The binder covered a patch on a thioredoxin-like fold domain-containing protein from the Bacteroidota/Chlorobiota group, a surface made up of strand residues, the loops beside them and parts of the flanking helices.

Target sequence: MKLELFYGITCPHCRVFKRLLKEVLPKYGGKFELKETLVSSPVGWIKSFKLGIHAVPVLLMNDEIIFRSLPTKEELINKLNERIIK

Starting minibinder, 83 residues: SMLAKLKALARRLRRLLRFKGSSKLMRMMLTIALKEALEVIRLVETGEEVEEEDAEYVVSEGMEVVKDAEEEKARVSGGKPNN

The two are predicted to dock like this:
Amino acid sequence: MKLELFYGITCPHCRVFKRLLKEVLPKYGGKFELKETLVSSPVGWIKSFKLGIHAVPVLLMNDEIIFRSLPTKEELINKLNERIIK
Amino acid sequence: SMLAKLKALARRLRRLLRFKGSSKLMRMMLTIALKEALEVIRLVETGEEVEEEDAEYVVSEGMEVVKDAEEEKARVSGGKPNN
Repeated sequence: MKLELFYGITCPHCRVFKRLLKEVLPKYGGKFELKETLVSSPVGWIKSFKLGIHAVPVLLMNDEIIFRSLPTKEELINKLNERIIK
Repeated sequence: SMLAKLKALARRLRRLLRFKGSSKLMRMMLTIALKEALEVIRLVETGEEVEEEDAEYVVSEGMEVVKDAEEEKARVSGGKPNN
């Protein structure tokens, strides 16, 4: 399954989300592939514009937005487990 | 050094933005890349924490924009005449 985090360099919540993902994802044995996309980069800006992403952080799974803001660790784990089962 | 790479990137992007033959899309890509490079330079110089991975991302993406812009400039400028 593909995860994509849209983030910004000066975004404190994005920094927290990146660290949370680095903590949680290894527990899934490589089931999730994480890509990080800087919305301030040329490619990232265009992609965020096309997807209607106006604020960061945003987490996508298989090109579908699953979080539009920083979740708690529990919320993240619950969402990932929900998607694995279904 | 990473700061030196960012400053060199910004200098090249500024130079390319002065070329009046650039397409609207290319000018937009150059402007976004320049703005990002300058922001990261500012963060590093003010002592803000910037992960090396993020700075490397900025340099890599910026240099791809430079390459594309230089290729466009060569096409628009007509290249060298054939004898």

All structures and outcomes here were computed rather than measured. Each variant was built on the best design so far and compared with it, beginning with the starting design, which could not be placed reliably on the target.

## Variant 1: positions 29 and 54

M to H at position 29, with D to Q at position 54, seemed to hurt predicted binding. Neither this variant nor the start had a dependable binding mode, so contacts could not explain the drop, and neither mutation could be singled out.

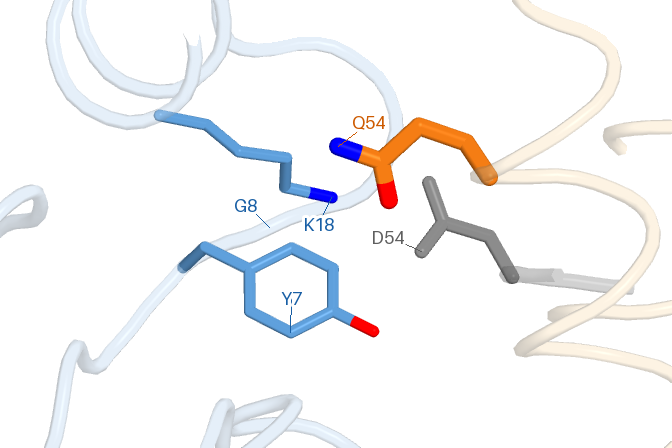
D to Q at position 54 (old side chain gray, new orange), with target Y7, G8 and K18 in blue. In every panel, a dashed line is a polar contact in that particular model; the discussion ignores those that don't recur across predictions.

## Variant 2: position 36

E to S at position 36 was predicted to be far better than the start, and was carried forward. The binder now had a defined placement, with this small helix 2 side chain just grazing target S40 and S41. Serine may have been easier to accommodate in this background, though such light contact explained little.

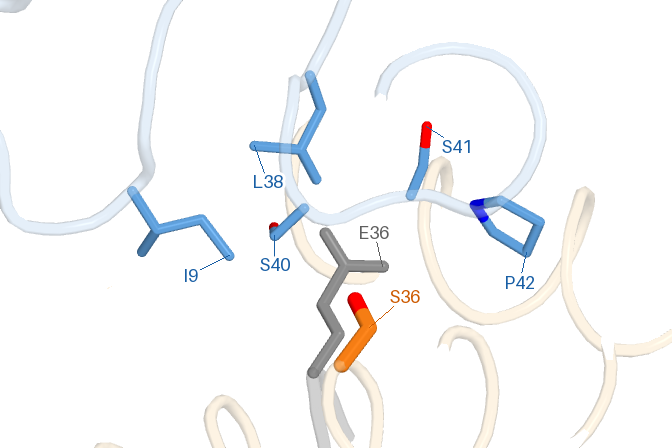
E to S at position 36, with target S40, S41 and P42.

## Variant 3: position 48

The variant with E to F at position 48 looked like neither a better nor a worse binder in the model, and was set aside. The loop glutamate had lacked a consistent partner, whereas phenylalanine rested against target T10, and binder D54 gained contact with target I9. That extra packing brought no clear benefit.

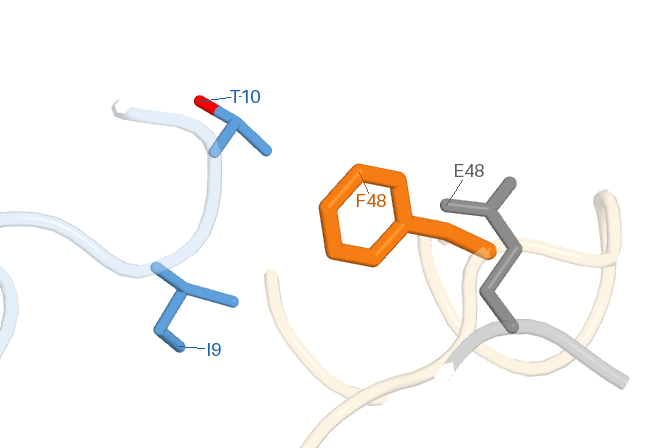
E to F at position 48, with target I9 and T10.

## Variant 4: position 36

With S to H at position 36, predicted binding deteriorated sharply. Serine had only brushed target S40 and S41, and histidine left the binder without a reliable placement. A rigid ring probably fitted poorly against that target loop.

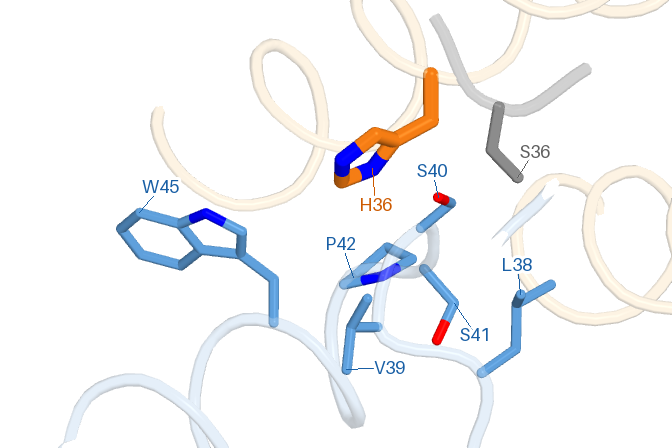
S to H at position 36, with target S40, S41, P42 and W45.

## Variant 5: position 33

When A to F at position 33 was introduced, modelled binding declined steeply. The helix 2 alanine had sat just within reach of target P42. Phenylalanine gave no convincing complex, suggesting too little room for a large aromatic group.

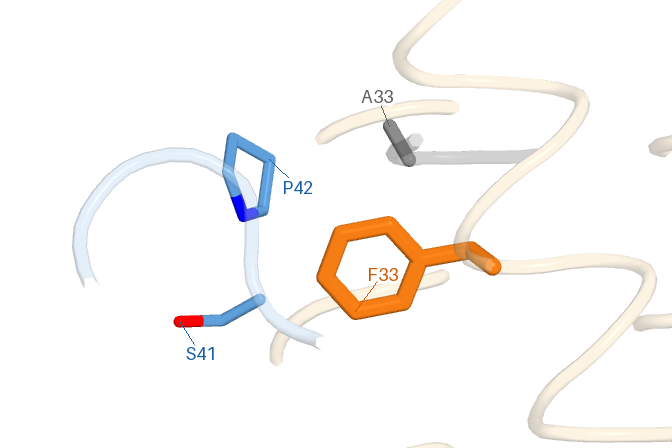
A to F at position 33, with target S41 and P42.

## Variant 6: position 39

Once E to H at position 39 went in, the predicted interaction weakened. The helix 2 glutamate had skimmed target I9, T10 and S40, while histidine reached only S40. Binder D54 also lost its packing against target Y7, so the effect may have spread beyond the mutated site.

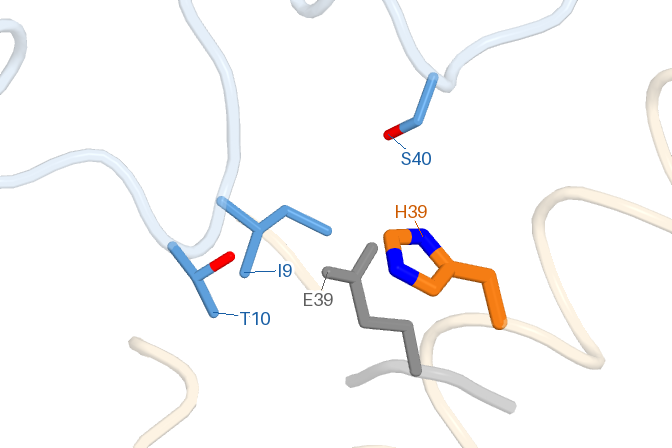
E to H at position 39, with target I9, T10 and S40.

## Variant 7: position 57

Y to M at position 57 appeared to hurt computed binding. From helix 3, tyrosine had lain against target T37, L38 and S41 and hydrogen-bonded to the L38 backbone. Methionine could not donate that bond, perhaps explaining why the placement became uncertain.

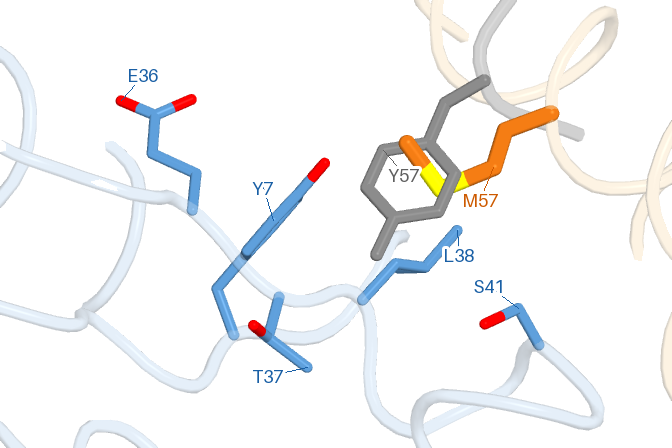
Y to M at position 57, with target T37, L38 and S41.

## Variant 8: positions 32 and 57

I to Q at position 32, with Y to K at position 57, was predicted to be roughly equivalent to the best design so far, and was not kept. On helix 2, isoleucine had contacted target S41, P42 and W45; glutamine retained W45 and hydrogen-bonded to the target S40 backbone. Lysine traded the tyrosine's contacts for a hydrogen bond to the backbone of target E36, and binder A33 settled against target P42. The new contacts plausibly offset the lost ones.

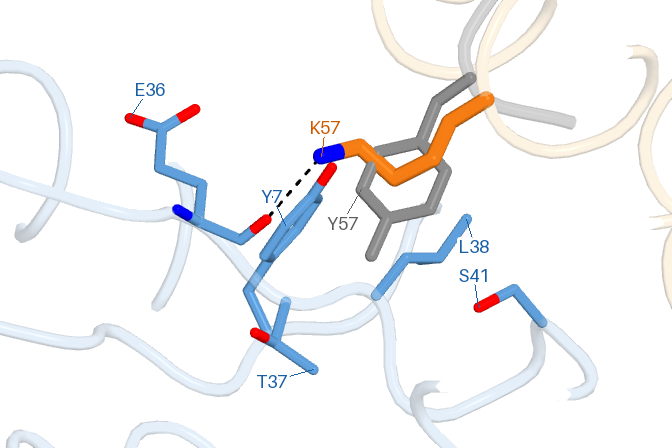
Y to K at position 57, with target E36, T37 and L38.

## Variant 9: positions 48 and 49

The variant with E to F at position 48 and E to D at position 49 looked like a better binder in the model, and both mutations were carried forward. Neither loop glutamate had engaged the target consistently, nor did F48 here, but the D49 backbone hydrogen-bonded to target R15, and binder D54 gained packing against target I9. Since F48 alone had been neutral, D49 or the combination presumably helped, perhaps by adjusting the loop's shape.

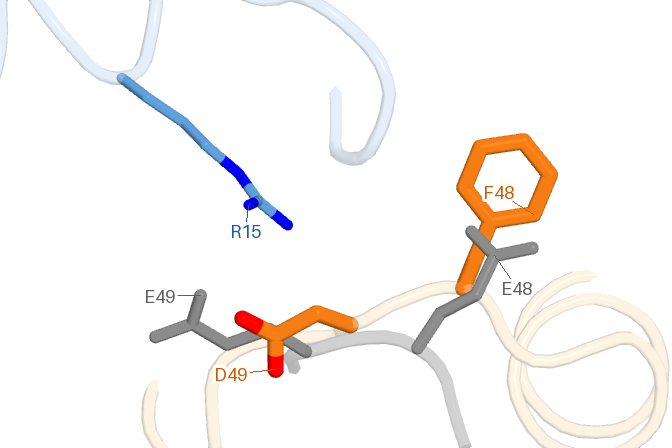
E to F at position 48 and E to D at position 49, with target R15.

## Variant 10: position 53

With E to Y at position 53, expected binding deteriorated. The helix 3 glutamate had formed a salt bridge with target K22, despite lying near the acidic target E36. Tyrosine merely grazed target Y7 and E36, and binder S36 lost a hydrogen bond to the target S40 backbone. Those losses apparently outweighed any relief from repulsion.

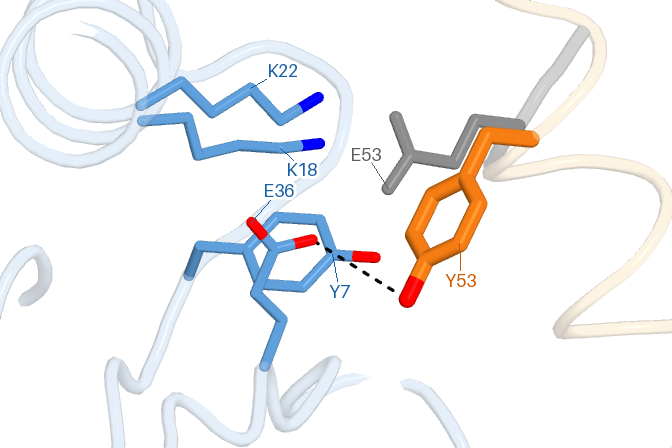
E to Y at position 53, with target Y7, K22 and E36.

## Variant 11: position 54

When D to I at position 54 was introduced, predicted binding declined sharply. This helix 3 aspartate had hydrogen-bonded to target Y7, nestled against Y7 and I9, and formed a salt bridge with K18. Isoleucine could supply neither polar interaction, a likely reason that no reliable complex emerged.

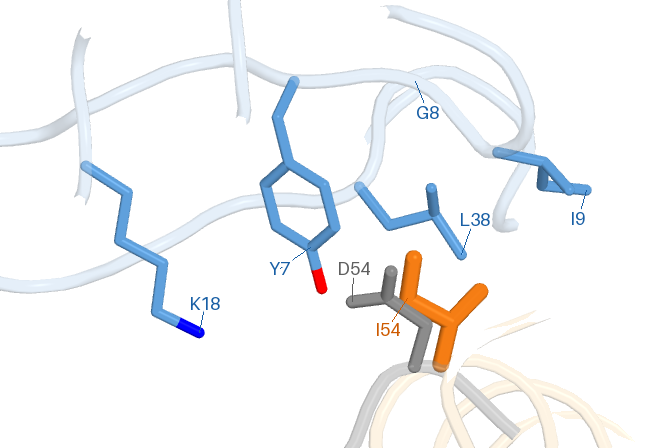
D to I at position 54, with target Y7, I9 and K18.

## Variant 12: position 50

Once V to E at position 50 was made, the modelled interaction weakened greatly. The loop valine had leaned on target I9, and with glutamate the binder's position became unclear. Putting a charge against that hydrophobic side chain was probably costly.

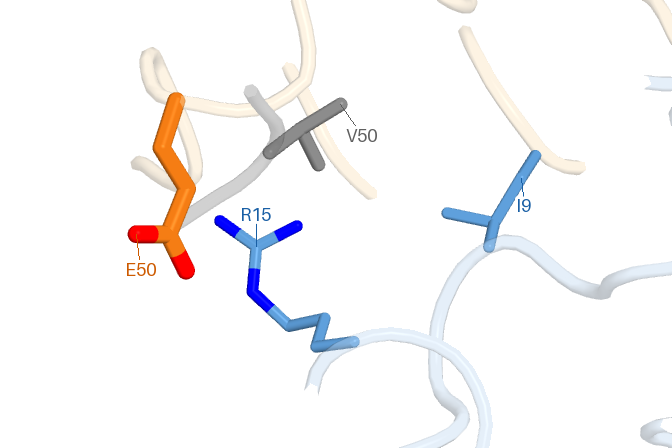
V to E at position 50, with target I9 and R15.

## Variant 13: position 54

D to S at position 54 seemed to hurt predicted binding badly. Aspartate's contacts with target Y7, I9 and K18 gave way to an uncertain placement. Together with the isoleucine result, this suggested a need for aspartate's charge and reach, beyond simple polarity.

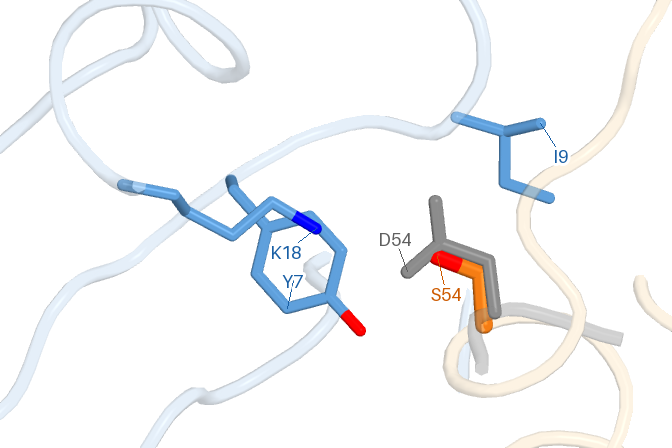
D to S at position 54, with target Y7, I9 and K18.

## Variant 14: position 61

E to Y at position 61 was computed to be far worse than the best design so far. The helix 3 glutamate had hydrogen-bonded to target S41 and rested on P42 and V43, while tyrosine yielded no trustworthy arrangement. A carboxylate likely suited the start of that target helix, where backbone NH groups tend to be exposed, better than a bulky ring.

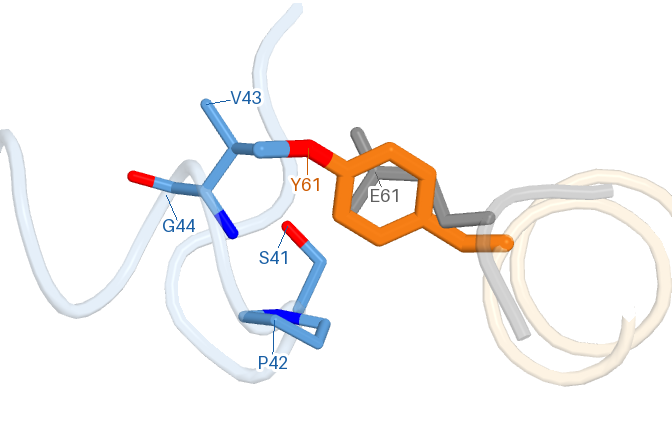
E to Y at position 61, with target S41, P42 and V43.

## Variant 15: position 58

The variant with V to R at position 58 looked like a much worse binder in the model. The helix 3 valine had made only glancing contact with target I9 and L38, yet arginine left no dependable binding mode. The long, charged side chain may have crowded this nonpolar spot or disturbed the binder's own packing.

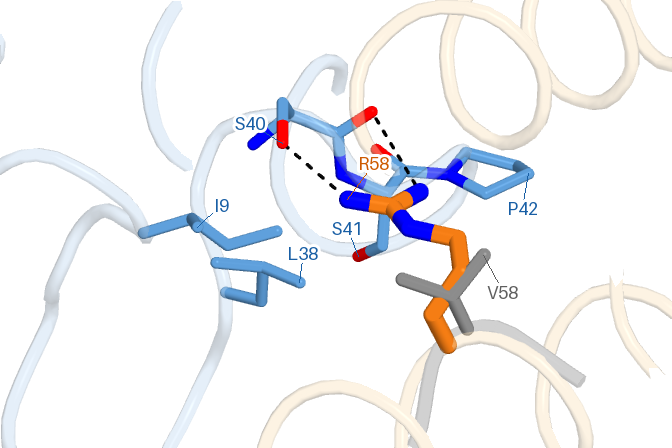
V to R at position 58, with target I9, L38 and S40.

## Variant 16: position 36

With S to E at position 36, predicted binding improved, and this return to the starting residue was kept. Serine had hydrogen-bonded to the target S40 backbone. Glutamate bonded to target S40 and the S41 backbone and packed against both residues, while binder A33 closed onto target P42. The reversal from variant 2 suggested that the preference here depended on the changes at binder positions 48 and 49.

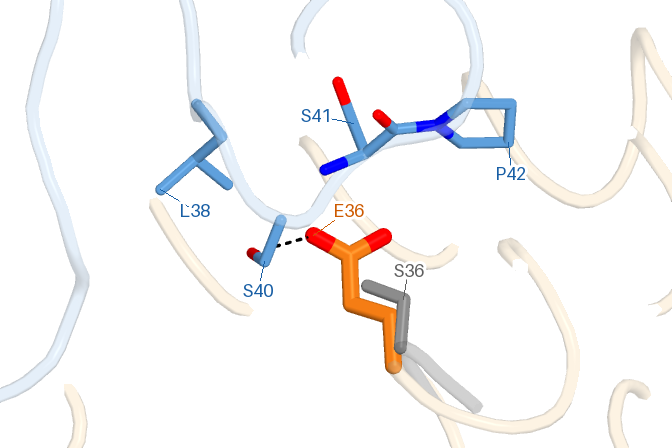
S to E at position 36, with target S40, S41 and P42.

## Variant 17: position 36

When E to Q at position 36 was introduced, computed binding fell steeply. Glutamine still lay against target S40 and S41 but lost glutamate's hydrogen bonds. With size nearly unchanged, this pointed to the carboxylate's value as a hydrogen-bond acceptor.

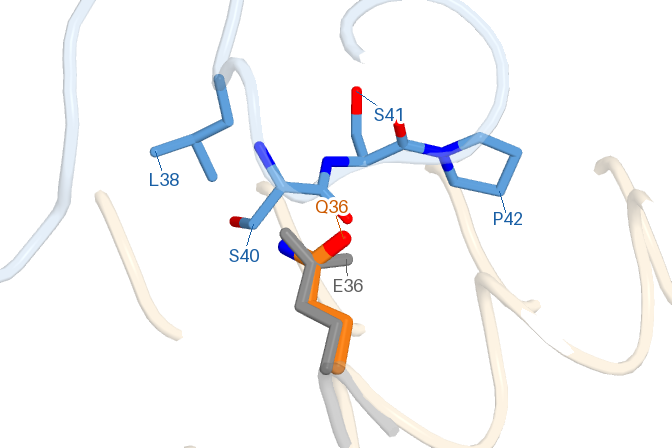
E to Q at position 36, with target S40, S41 and P42.

## Variant 18: position 33

Once A to S at position 33 went in, the predicted interaction persisted essentially unaltered, so alanine stayed. Both residues fitted against target P42. Given the phenylalanine result, small size seemed more important than polarity.

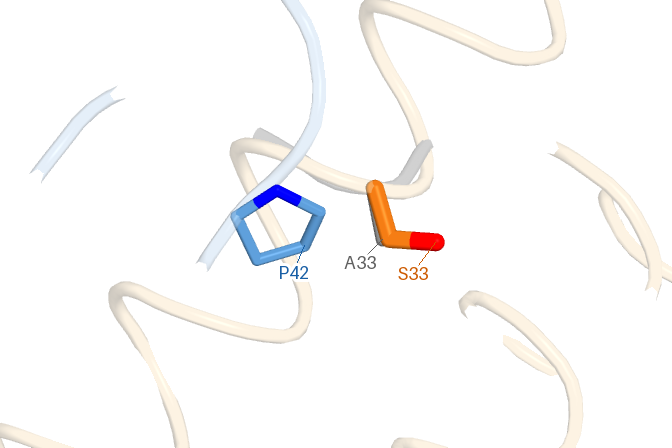
A to S at position 33, with target P42.

## Variant 19: positions 40 and 54

V to R at position 40, with D to L at position 54, appeared to hurt modelled binding severely. The helix 2 valine had brushed target I9, and the aspartate had engaged target Y7, I9 and K18; afterwards, the binder could not be placed with confidence. Losing D54 fitted the earlier pattern, but the arginine's share could not be separated.

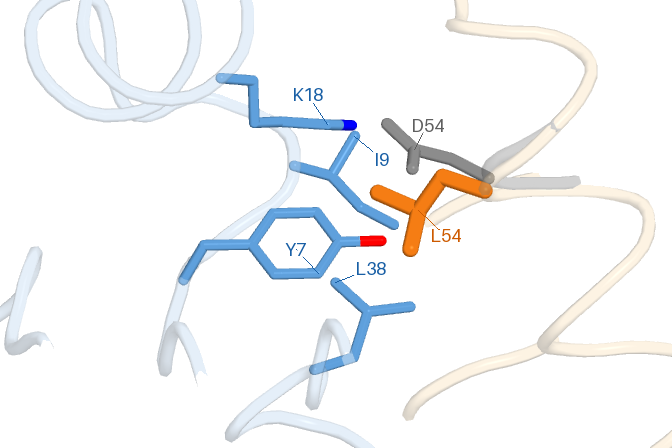
D to L at position 54, overlaid on the earlier design's pose, with target Y7, I9 and K18.

## What the predictions favored

The best design overall was variant 16, predicted to bind far better than the start and with a confidently modelled interface. Its only net mutations were E to F at position 48 and E to D at position 49.

Final sequence: SMLAKLKALARRLRRLLRFKGSSKLMRMMLTIALKEALEVIRLVETGFDVEEEDAEYVVSEGMEVVKDAEEEKARVSGGKPNN

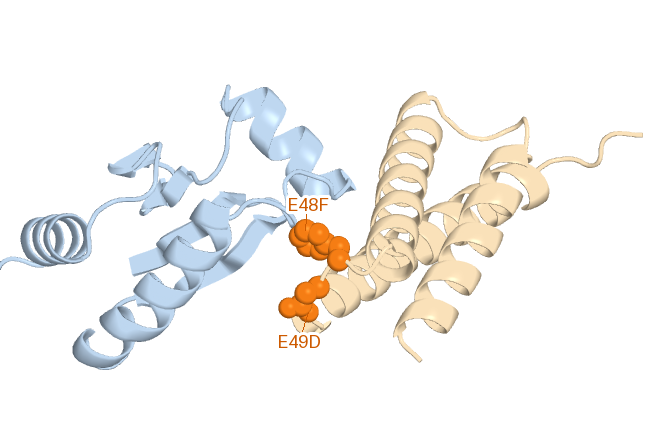
The final complex, with the target pale blue, the binder pale orange and side chains that differ from the start as orange spheres.

The predictions favored acidic binder residues at two polar sites. At one, D54 met target Y7 and K18, E53 paired with target K18 and K22, and the untested E51 paired with target R15 and K18. At the other, binder E36 and E61 hydrogen-bonded along target S40 to V43. Glutamate was preferred at position 36 only with binder F48 and D49 present, which in the final model contacted target T10 and R15, respectively.

Around those sites, the models favored nonpolar V50 against target I9, a small residue at position 33 against target P42, and a hydrogen-bond donor at position 57 facing the target's strand backbone. Binder M28, M29, I32 and V65 covered the hydrophobic patch of target P42, W45 and I46.

The changes to avoid, by these predictions, were replacing binder D54, swapping its E36 for glutamine or its Y57 for methionine, placing rings at positions 33, 36, 39, 53 or 61, and exchanging the valines at positions 50 and 58 for longer, charged side chains.